Engineer: The target is a tyrosine protein phosphatase, and the binder is a nanobody.

Target sequence: MTAAFIDIPGVRNFRDAGGIGALRRGVLYRSGSLHTLTEEGARKLKDLGLRTVVDLRSPFELETWPDQRYGLDHESLNLPTLPANRGDLDRPWPEDQAGLYTFMPETAGPSLSAVIRRLADPEAVPVVVHCAVGKDRTGLTIAVLQSLLGASDADITADFLLSNLGLGLDEGPIPYIDETGSERLSRPVAAEHIAASLDWIRTQHGTVPGYLYSHGLTDADLDALRANLSA

Starting nanobody: QVQLQESGGGLVQSGGSLRLSCAASRNIRIFNFMGWYRQAPGNQRELVASISNDGITEYVDSVKGRFTISRDIAENTVYLQMNSLNPEDTAVYYCKGFRVKRGKAEEYWGKGTQVTVSS

Predicted structure:
Amino acid sequence: MTAAFIDIPGVRNFRDAGGIGALRRGVLYRSGSLHTLTEEGARKLKDLGLRTVVDLRSPFELETWPDQRYGLDHESLNLPTLPANRGDLDRPWPEDQAGLYTFMPETAGPSLSAVIRRLADPEAVPVVVHCAVGKDRTGLTIAVLQSLLGASDADITADFLLSNLGLGLDEGPIPYIDETGSERLSRPVAAEHIAASLDWIRTQHGTVPGYLYSHGLTDADLDALRANLSA
Amino acid sequence: QVQLQESGGGLVQSGGSLRLSCAASRNIRIFNFMGWYRQAPGNQRELVASISNDGITEYVDSVKGRFTISRDIAENTVYLQMNSLNPEDTAVYYCKGFRVKRGKAEEYWGKGTQVTVSS
Repeated sequence: MTAAFIDIPGVRNFRDAGGIGALRRGVLYRSGSLHTLTEEGARKLKDLGLRTVVDLRSPFELETWPDQRYGLDHESLNLPTLPANRGDLDRPWPEDQAGLYTFMPETAGPSLSAVIRRLADPEAVPVVVHCAVGKDRTGLTIAVLQSLLGASDADITADFLLSNLGLGLDEGPIPYIDETGSERLSRPVAAEHIAASLDWIRTQHGTVPGYLYSHGLTDADLDALRANLSA
Repeated sequence: QVQLQESGGGLVQSGGSLRLSCAASRNIRIFNFMGWYRQAPGNQRELVASISNDGITEYVDSVKGRFTISRDIAENTVYLQMNSLNPEDTAVYYCKGFRVKRGKAEEYWGKGTQVTVSS
């Protein structure tokens, strides 16, 4: 499992999300934000052949901590996983990390649908998907993609938990500034967090594909994605 | 230009209480959040508590339930009520203000106030 991490100077939690299920290596990367990417880090991203960056952060986060580019020639997509306004739903924002994992899939569908539609195109990969630290919003997005590519829940969970190592969370929570500009503590994730998201999806929509159908994707879209990302 | 000034530190016996104040030279609503941080000798500065412009709070686990961050917008002041103090709380406490202005992050720090908890 430790072989998945790649040292990209200035980027936290960077790793290859492939090599499980049918998902091939070298096409789907995940990480924290690129706002502190260095020139050396950019050279490494260029060497990976990066074609697309998917930024799951809020408009506030993008404006405040824009990703560094250093002349890299990639497409950038901003596809927020969480609502920009905490009052947009008929329920309170979750008070803790566990509640976030049933909340995120409720709001993430349009952005996940857009990610999948874009990644069905061979010209869009290799891709980096990121949020602030690459743990929660990224973790959900990657889990959905891995599931669509036939990864077991056990393998999805194992990759999800690598963020604890990638962020040093075994040494305690780390501060970060959230999508609204508030300082929060980033805490370790547990298997039940990502399981809660997948359980919510399956309970509400039957299957992971069913969830995506409810957000406008078709069998042809999912077939194209699988053809593009499979070994 | 924003200036932050802490007060209320001092020496207190274990189990005691202190209230820290952070007075800002400008309207504190300009900040996305304000917070308290502490640094013990030989350690790096760590978050203690923060409060966002809309009143959302965060606490490090070691102080949760014992410390309360609050603010008085009319007085441009942020407070840290510290109860059930123990010697491990001994540190210099710093006030921080954070704002984004025209897409640029700006941090403002006070000079700190010493809190010493005797056993």

Where is the site?

Analyst: It spans the target's helical F60, E63 and T64, strand residues P175, I177 and G181 through L185, and loop residues W65, R86 and R187. Numbering is sequential along each chain, without an antibody scheme. All structures and outcomes here are computed, not measured.

Engineer: The starting nanobody is our working design. What does S50→G + F98→W do to it?

Analyst: That variant is a poorer predicted binder, with no reliable pose. Glycine removes the hydroxyl from CDR2's S50, which hydrogen-bonds to the target's E183 backbone. Tryptophan may crowd the space CDR3's F98 fills against target W65 and I177. Either could be responsible.

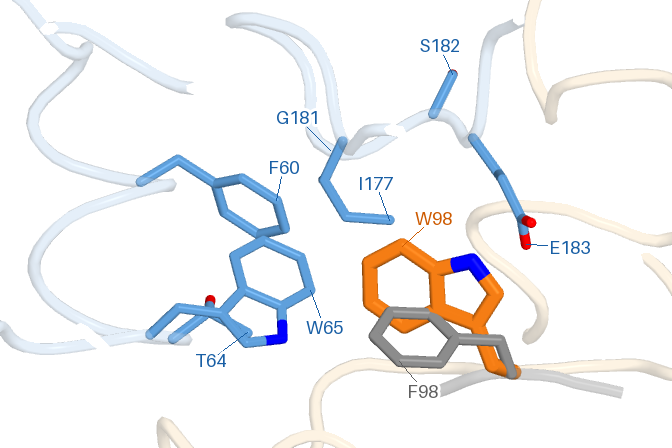
F98→W near target W65 and I177, with the old side chain gray, the new one orange and target residues blue. Dashes in these pictures mark polar contacts in a single prediction; only those that persist from model to model count as bonds in the text.

Engineer: And G103→I, in CDR3?

Analyst: A far poorer predicted binder. The glycine just grazes target E63 and T64, and isoleucine leaves the placement uncertain. Perhaps there is no room, or the loop needs glycine's flexibility.

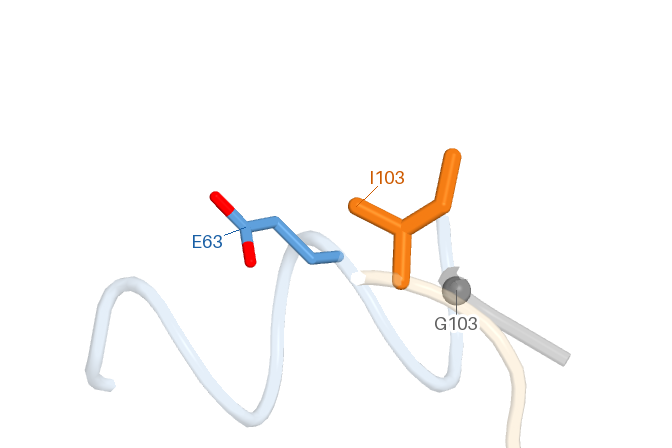
G103→I beside target E63.

Engineer: What about R29→S + N32→Y in CDR1?

Analyst: The pair makes a much poorer predicted binder, without a dependable pose. R29 has no lasting target contact, whereas N32 rests against target F60, so the bulky tyrosine is the likelier suspect.

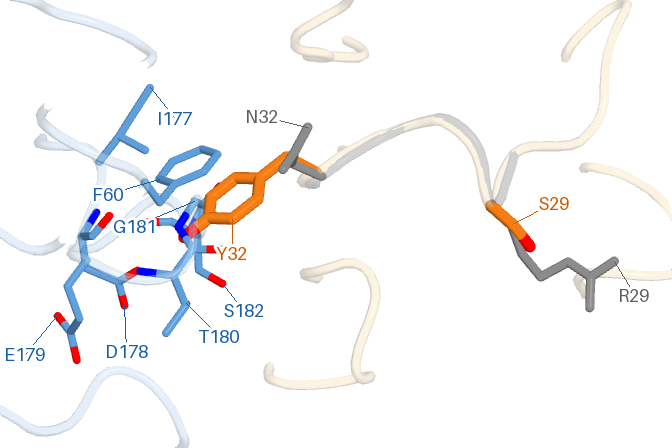
R29→S + N32→Y laid onto the working design's pose, near target F60 and I177 through S182.

Engineer: How does S50→N + V100→N fare?

Analyst: It too is a far poorer predicted binder, and its position is unresolved. Besides altering the serine that bonds to target E183, it puts a polar amide where CDR3's V100 meets target F60 and T64, plausibly a bad match for the aromatic ring.

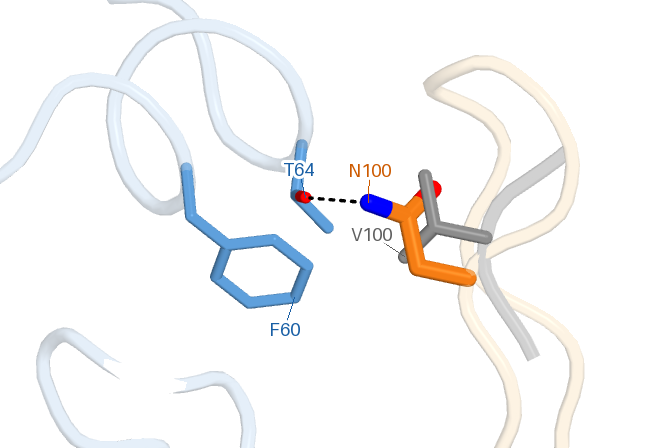
V100→N with target F60 and T64.

Engineer: And I56→H + E58→G in CDR2?

Analyst: This gives a poorer predicted binder with no clear docking. I56 leans on target R184, while E58 lies along R184 and L185 and forms a salt bridge with R187. Glycine cannot supply that charge, though histidine may also contribute.

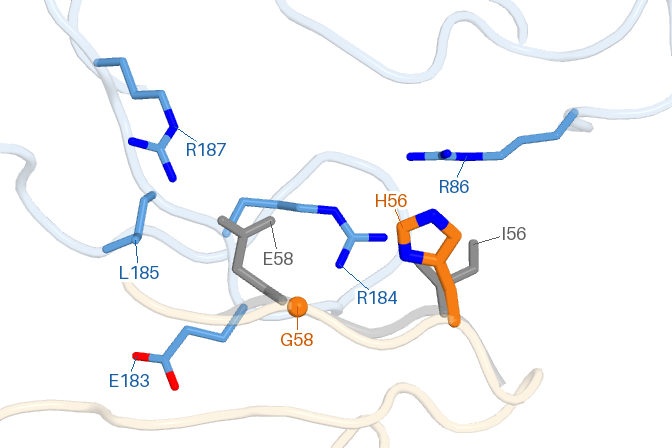
I56→H + E58→G laid onto the working design's pose, with target R86, R184, L185 and R187.

Engineer: What about S50→N + V100→T?

Analyst: A poorer predicted binder, again without a trustworthy pose, though the drop is smaller than with S50→N + V100→N. Threonine keeps valine's branched shape, which may suit target F60 better than asparagine does.

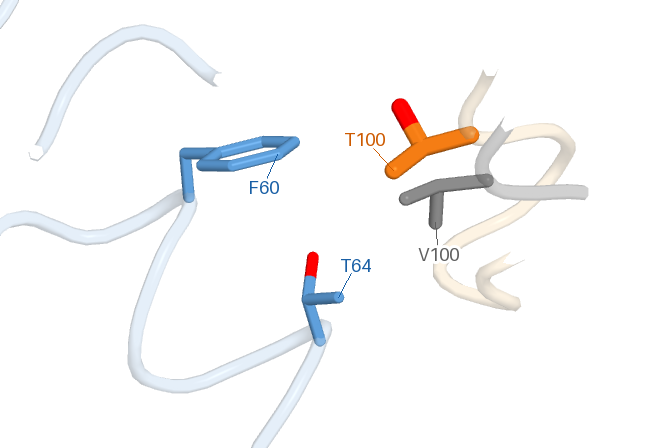
V100→T with target F60 and T64.

Engineer: What does A105→P do in CDR3?

Analyst: It yields a better predicted binder and becomes the working design. Alanine only brushes target T64, while proline settles against it and may stiffen the loop. That apparently outweighs the binder's N32 loosening from target F60 and its K64 approaching the like-charged target R187.

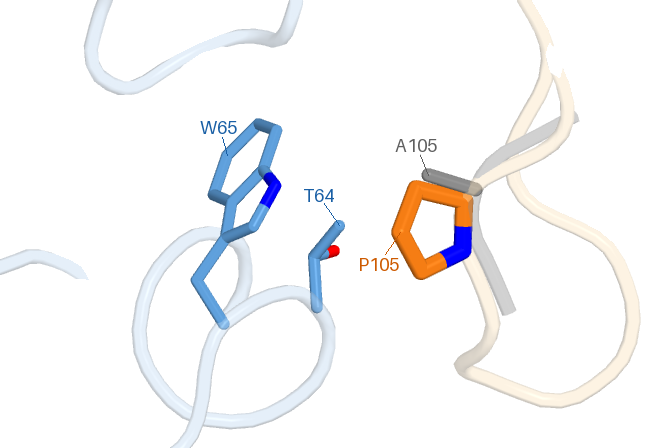
A105→P beside target T64 and W65.

Engineer: And E58→D + G103→K?

Analyst: The result is a much poorer predicted binder that finds no convincing pose. Aspartate keeps the charge but may fall short of target R187. Lysine adds bulk near target E63 and T64, as isoleucine does. Their effects can't be separated.

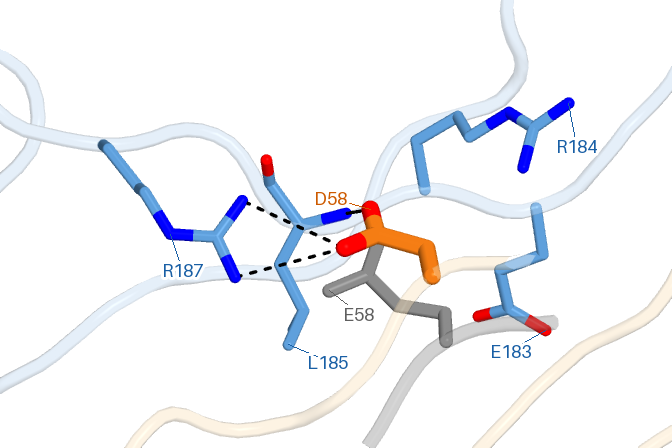
E58→D with target E183, R184, L185 and R187.

Engineer: How about N32→T + D54→S?

Analyst: Far poorer as a predicted binder, with its placement in doubt. N32 now only skims target F60, T180 and G181, and CDR2's D54 has no persistent contact. The contacts don't explain so large a loss.

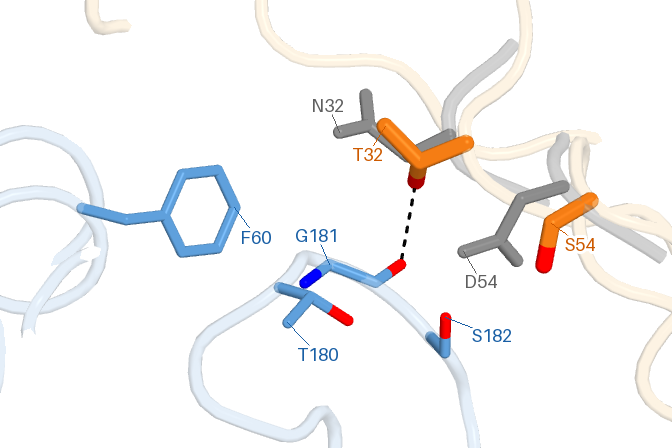
N32→T + D54→S near target F60, T180, G181 and S182.

Engineer: And R29→S + I30→R?

Analyst: This variant is a better predicted binder, and both replacements carry forward. Neither CDR1 position holds a steady target contact before or after. Elsewhere, binder L47 gains target P175, S52 meets S182, and Y59 makes a backbone hydrogen bond to R187. The effect looks indirect, perhaps through loop shape.

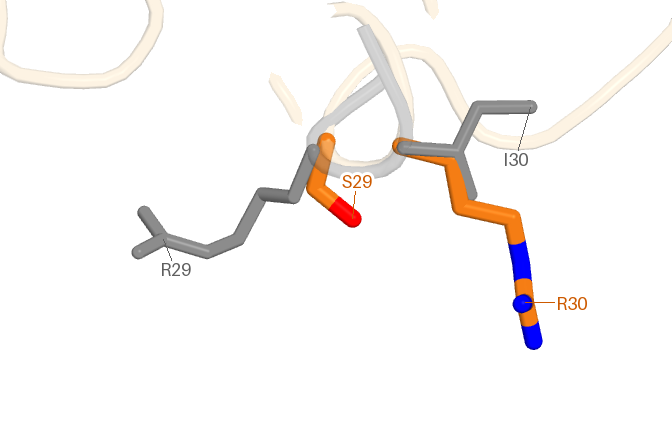
R29→S + I30→R, with no target residue close enough to draw.

Engineer: What comes of E58→S + V100→A?

Analyst: A far poorer predicted binder, lacking a settled pose. Serine gives up E58's salt bridge to target R187 and probably its hydrogen bond to the L185 backbone. Alanine offers target F60 less hydrophobic surface than valine.

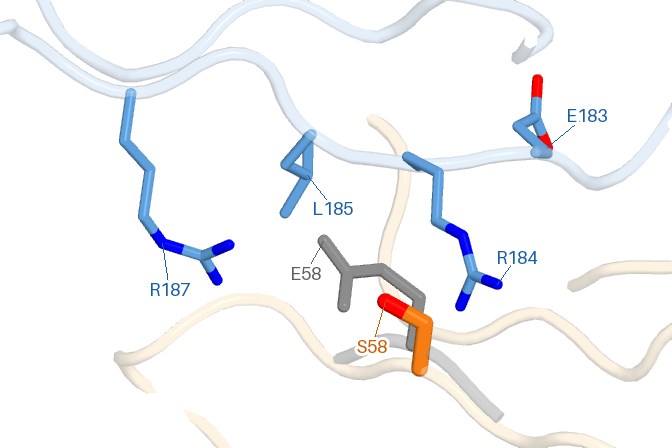
E58→S laid onto the working design's pose, with target E183, R184, L185 and R187.

Engineer: And Y59→K + F98→N?

Analyst: Together they make a much poorer predicted binder, with no credible placement. Y59 bonds to target R187 through backbone, which lysine retains, so I suspect the loss of F98's ring against target W65 and I177.

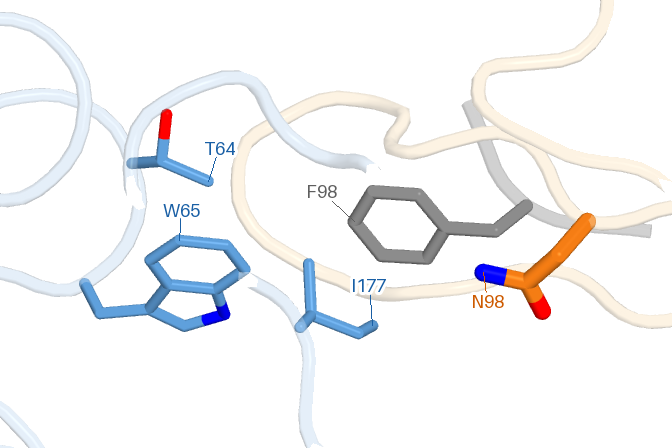
F98→N with target T64, W65 and I177.

Engineer: What about F98→R alone?

Analyst: It is a far poorer predicted binder and has no well-defined pose. Here position 98 is isolated: arginine brings charge to the hydrophobic patch of target W65 and I177. With tryptophan and asparagine also in poorer variants, both phenylalanine's size and its nonpolar character seem to matter.

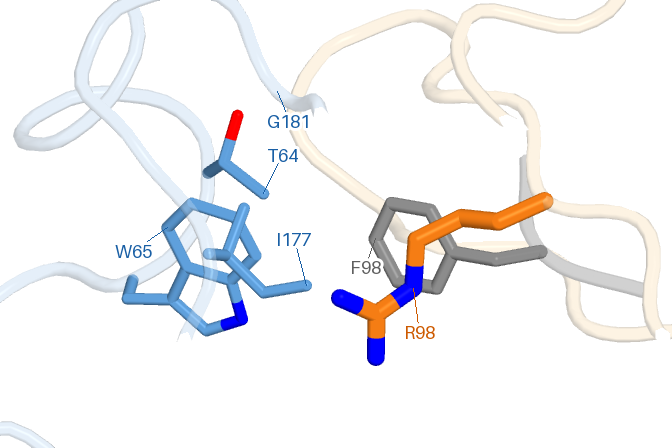
F98→R with target T64, W65, I177 and G181.

Engineer: And I56→V + R99→E?

Analyst: That is a better predicted binder, and it becomes the working design. I56 by now only glances off target R184, while the smaller valine sits against R86. CDR3's position 99 has no steady contact either way, though reversing its charge might suit an arginine-rich site. Neither replacement earns the credit alone.

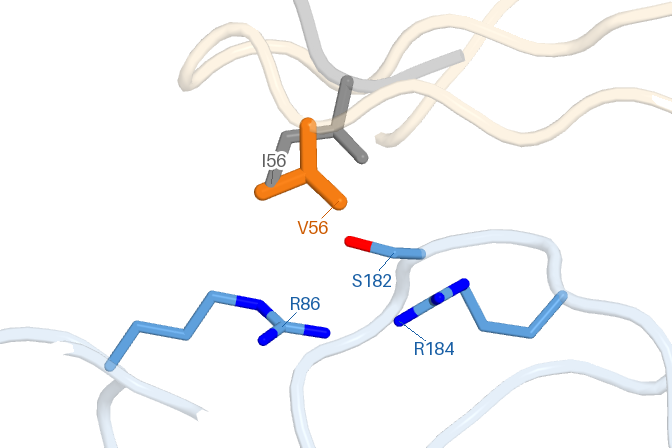
I56→V with target R86, S182 and R184.

Engineer: How does K96→V + G103→L turn out?

Analyst: Much poorer as a predicted binder, and it can't be placed reliably. Valine removes the salt bridge from CDR3's K96 to target E183, and leucine again enlarges the glycine beside target E63 and T64.

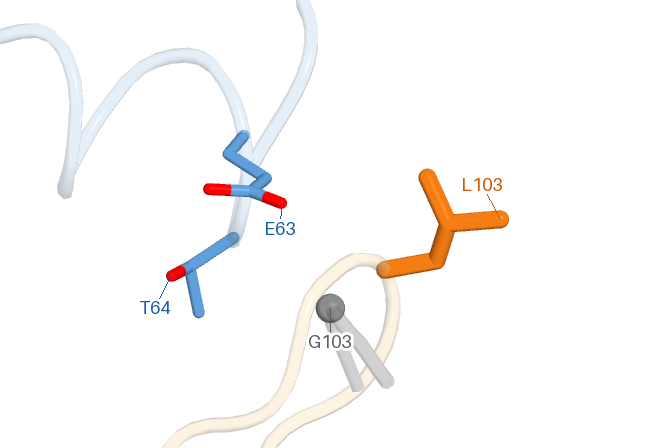
G103→L laid onto the working design's pose, beside target E63 and T64.

Engineer: And N32→Y + T57→R?

Analyst: The combination is a far poorer predicted binder, its pose uncertain. N32 lightly contacts target F60 and G181, where tyrosine may not fit. CDR2's T57 grazes target R184, which could repel an arginine.

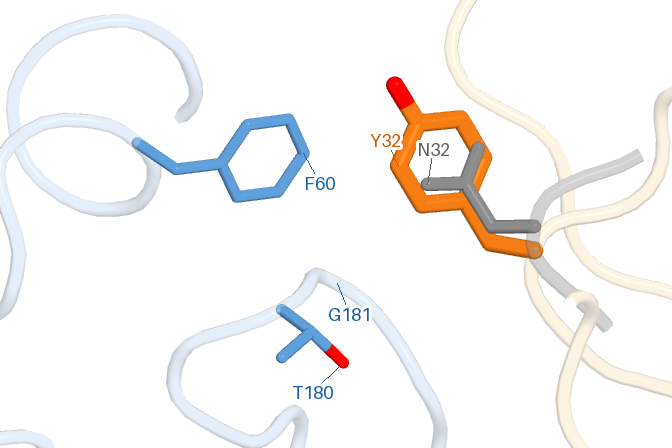
N32→Y with target F60, T180 and G181.

Engineer: Which design is best overall?

Analyst: The one carrying R29→S + I30→R + I56→V + R99→E + A105→P. It is a far better predicted binder than the start, though its modelled interface is only moderately confident.

Final nanobody: QVQLQESGGGLVQSGGSLRLSCAASRNISRFNFMGWYRQAPGNQRELVASISNDGVTEYVDSVKGRFTISRDIAENTVYLQMNSLNPEDTAVYYCKGFEVKRGKPEEYWGKGTQVTVSS

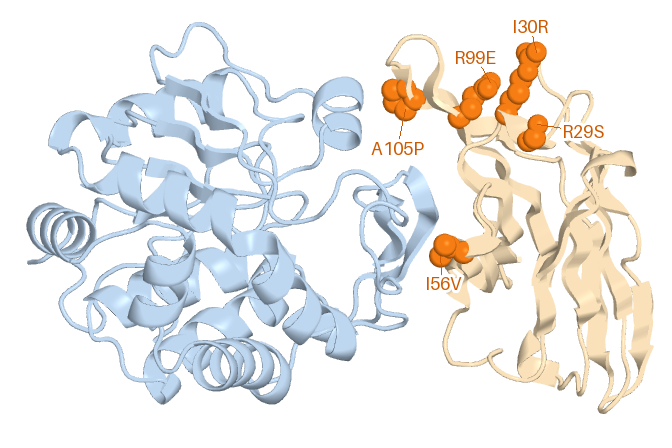
The final complex, with the target pale blue, the binder pale orange and side chains that differ from the start as orange spheres.

Engineer: So what does this target want from a binder?

Analyst: The predictions favor nonpolar CDR3 contacts: phenylalanine at 98 against target W65 and I177, valine at 100 against F60, and proline at 105 against T64. Along the target's strands, the model has binder F33 covering I177, S182 and E183, and L47 covering P175, E183 and L185, with V56 nearby against R86.

They also favor complementary charges. Binder K96 pairs with target E183, which also takes a hydrogen bond from Y37. The long acidic E58 reaches target R184 and R187, and D61 joins it at R187.

The clearest things to avoid are arginine at binder position 98 and isoleucine at 103. On weaker evidence from paired replacements, the predictions also discourage other bulk at 103, shortening E58, polar or smaller residues at 100, and replacing N32, S50 or K96.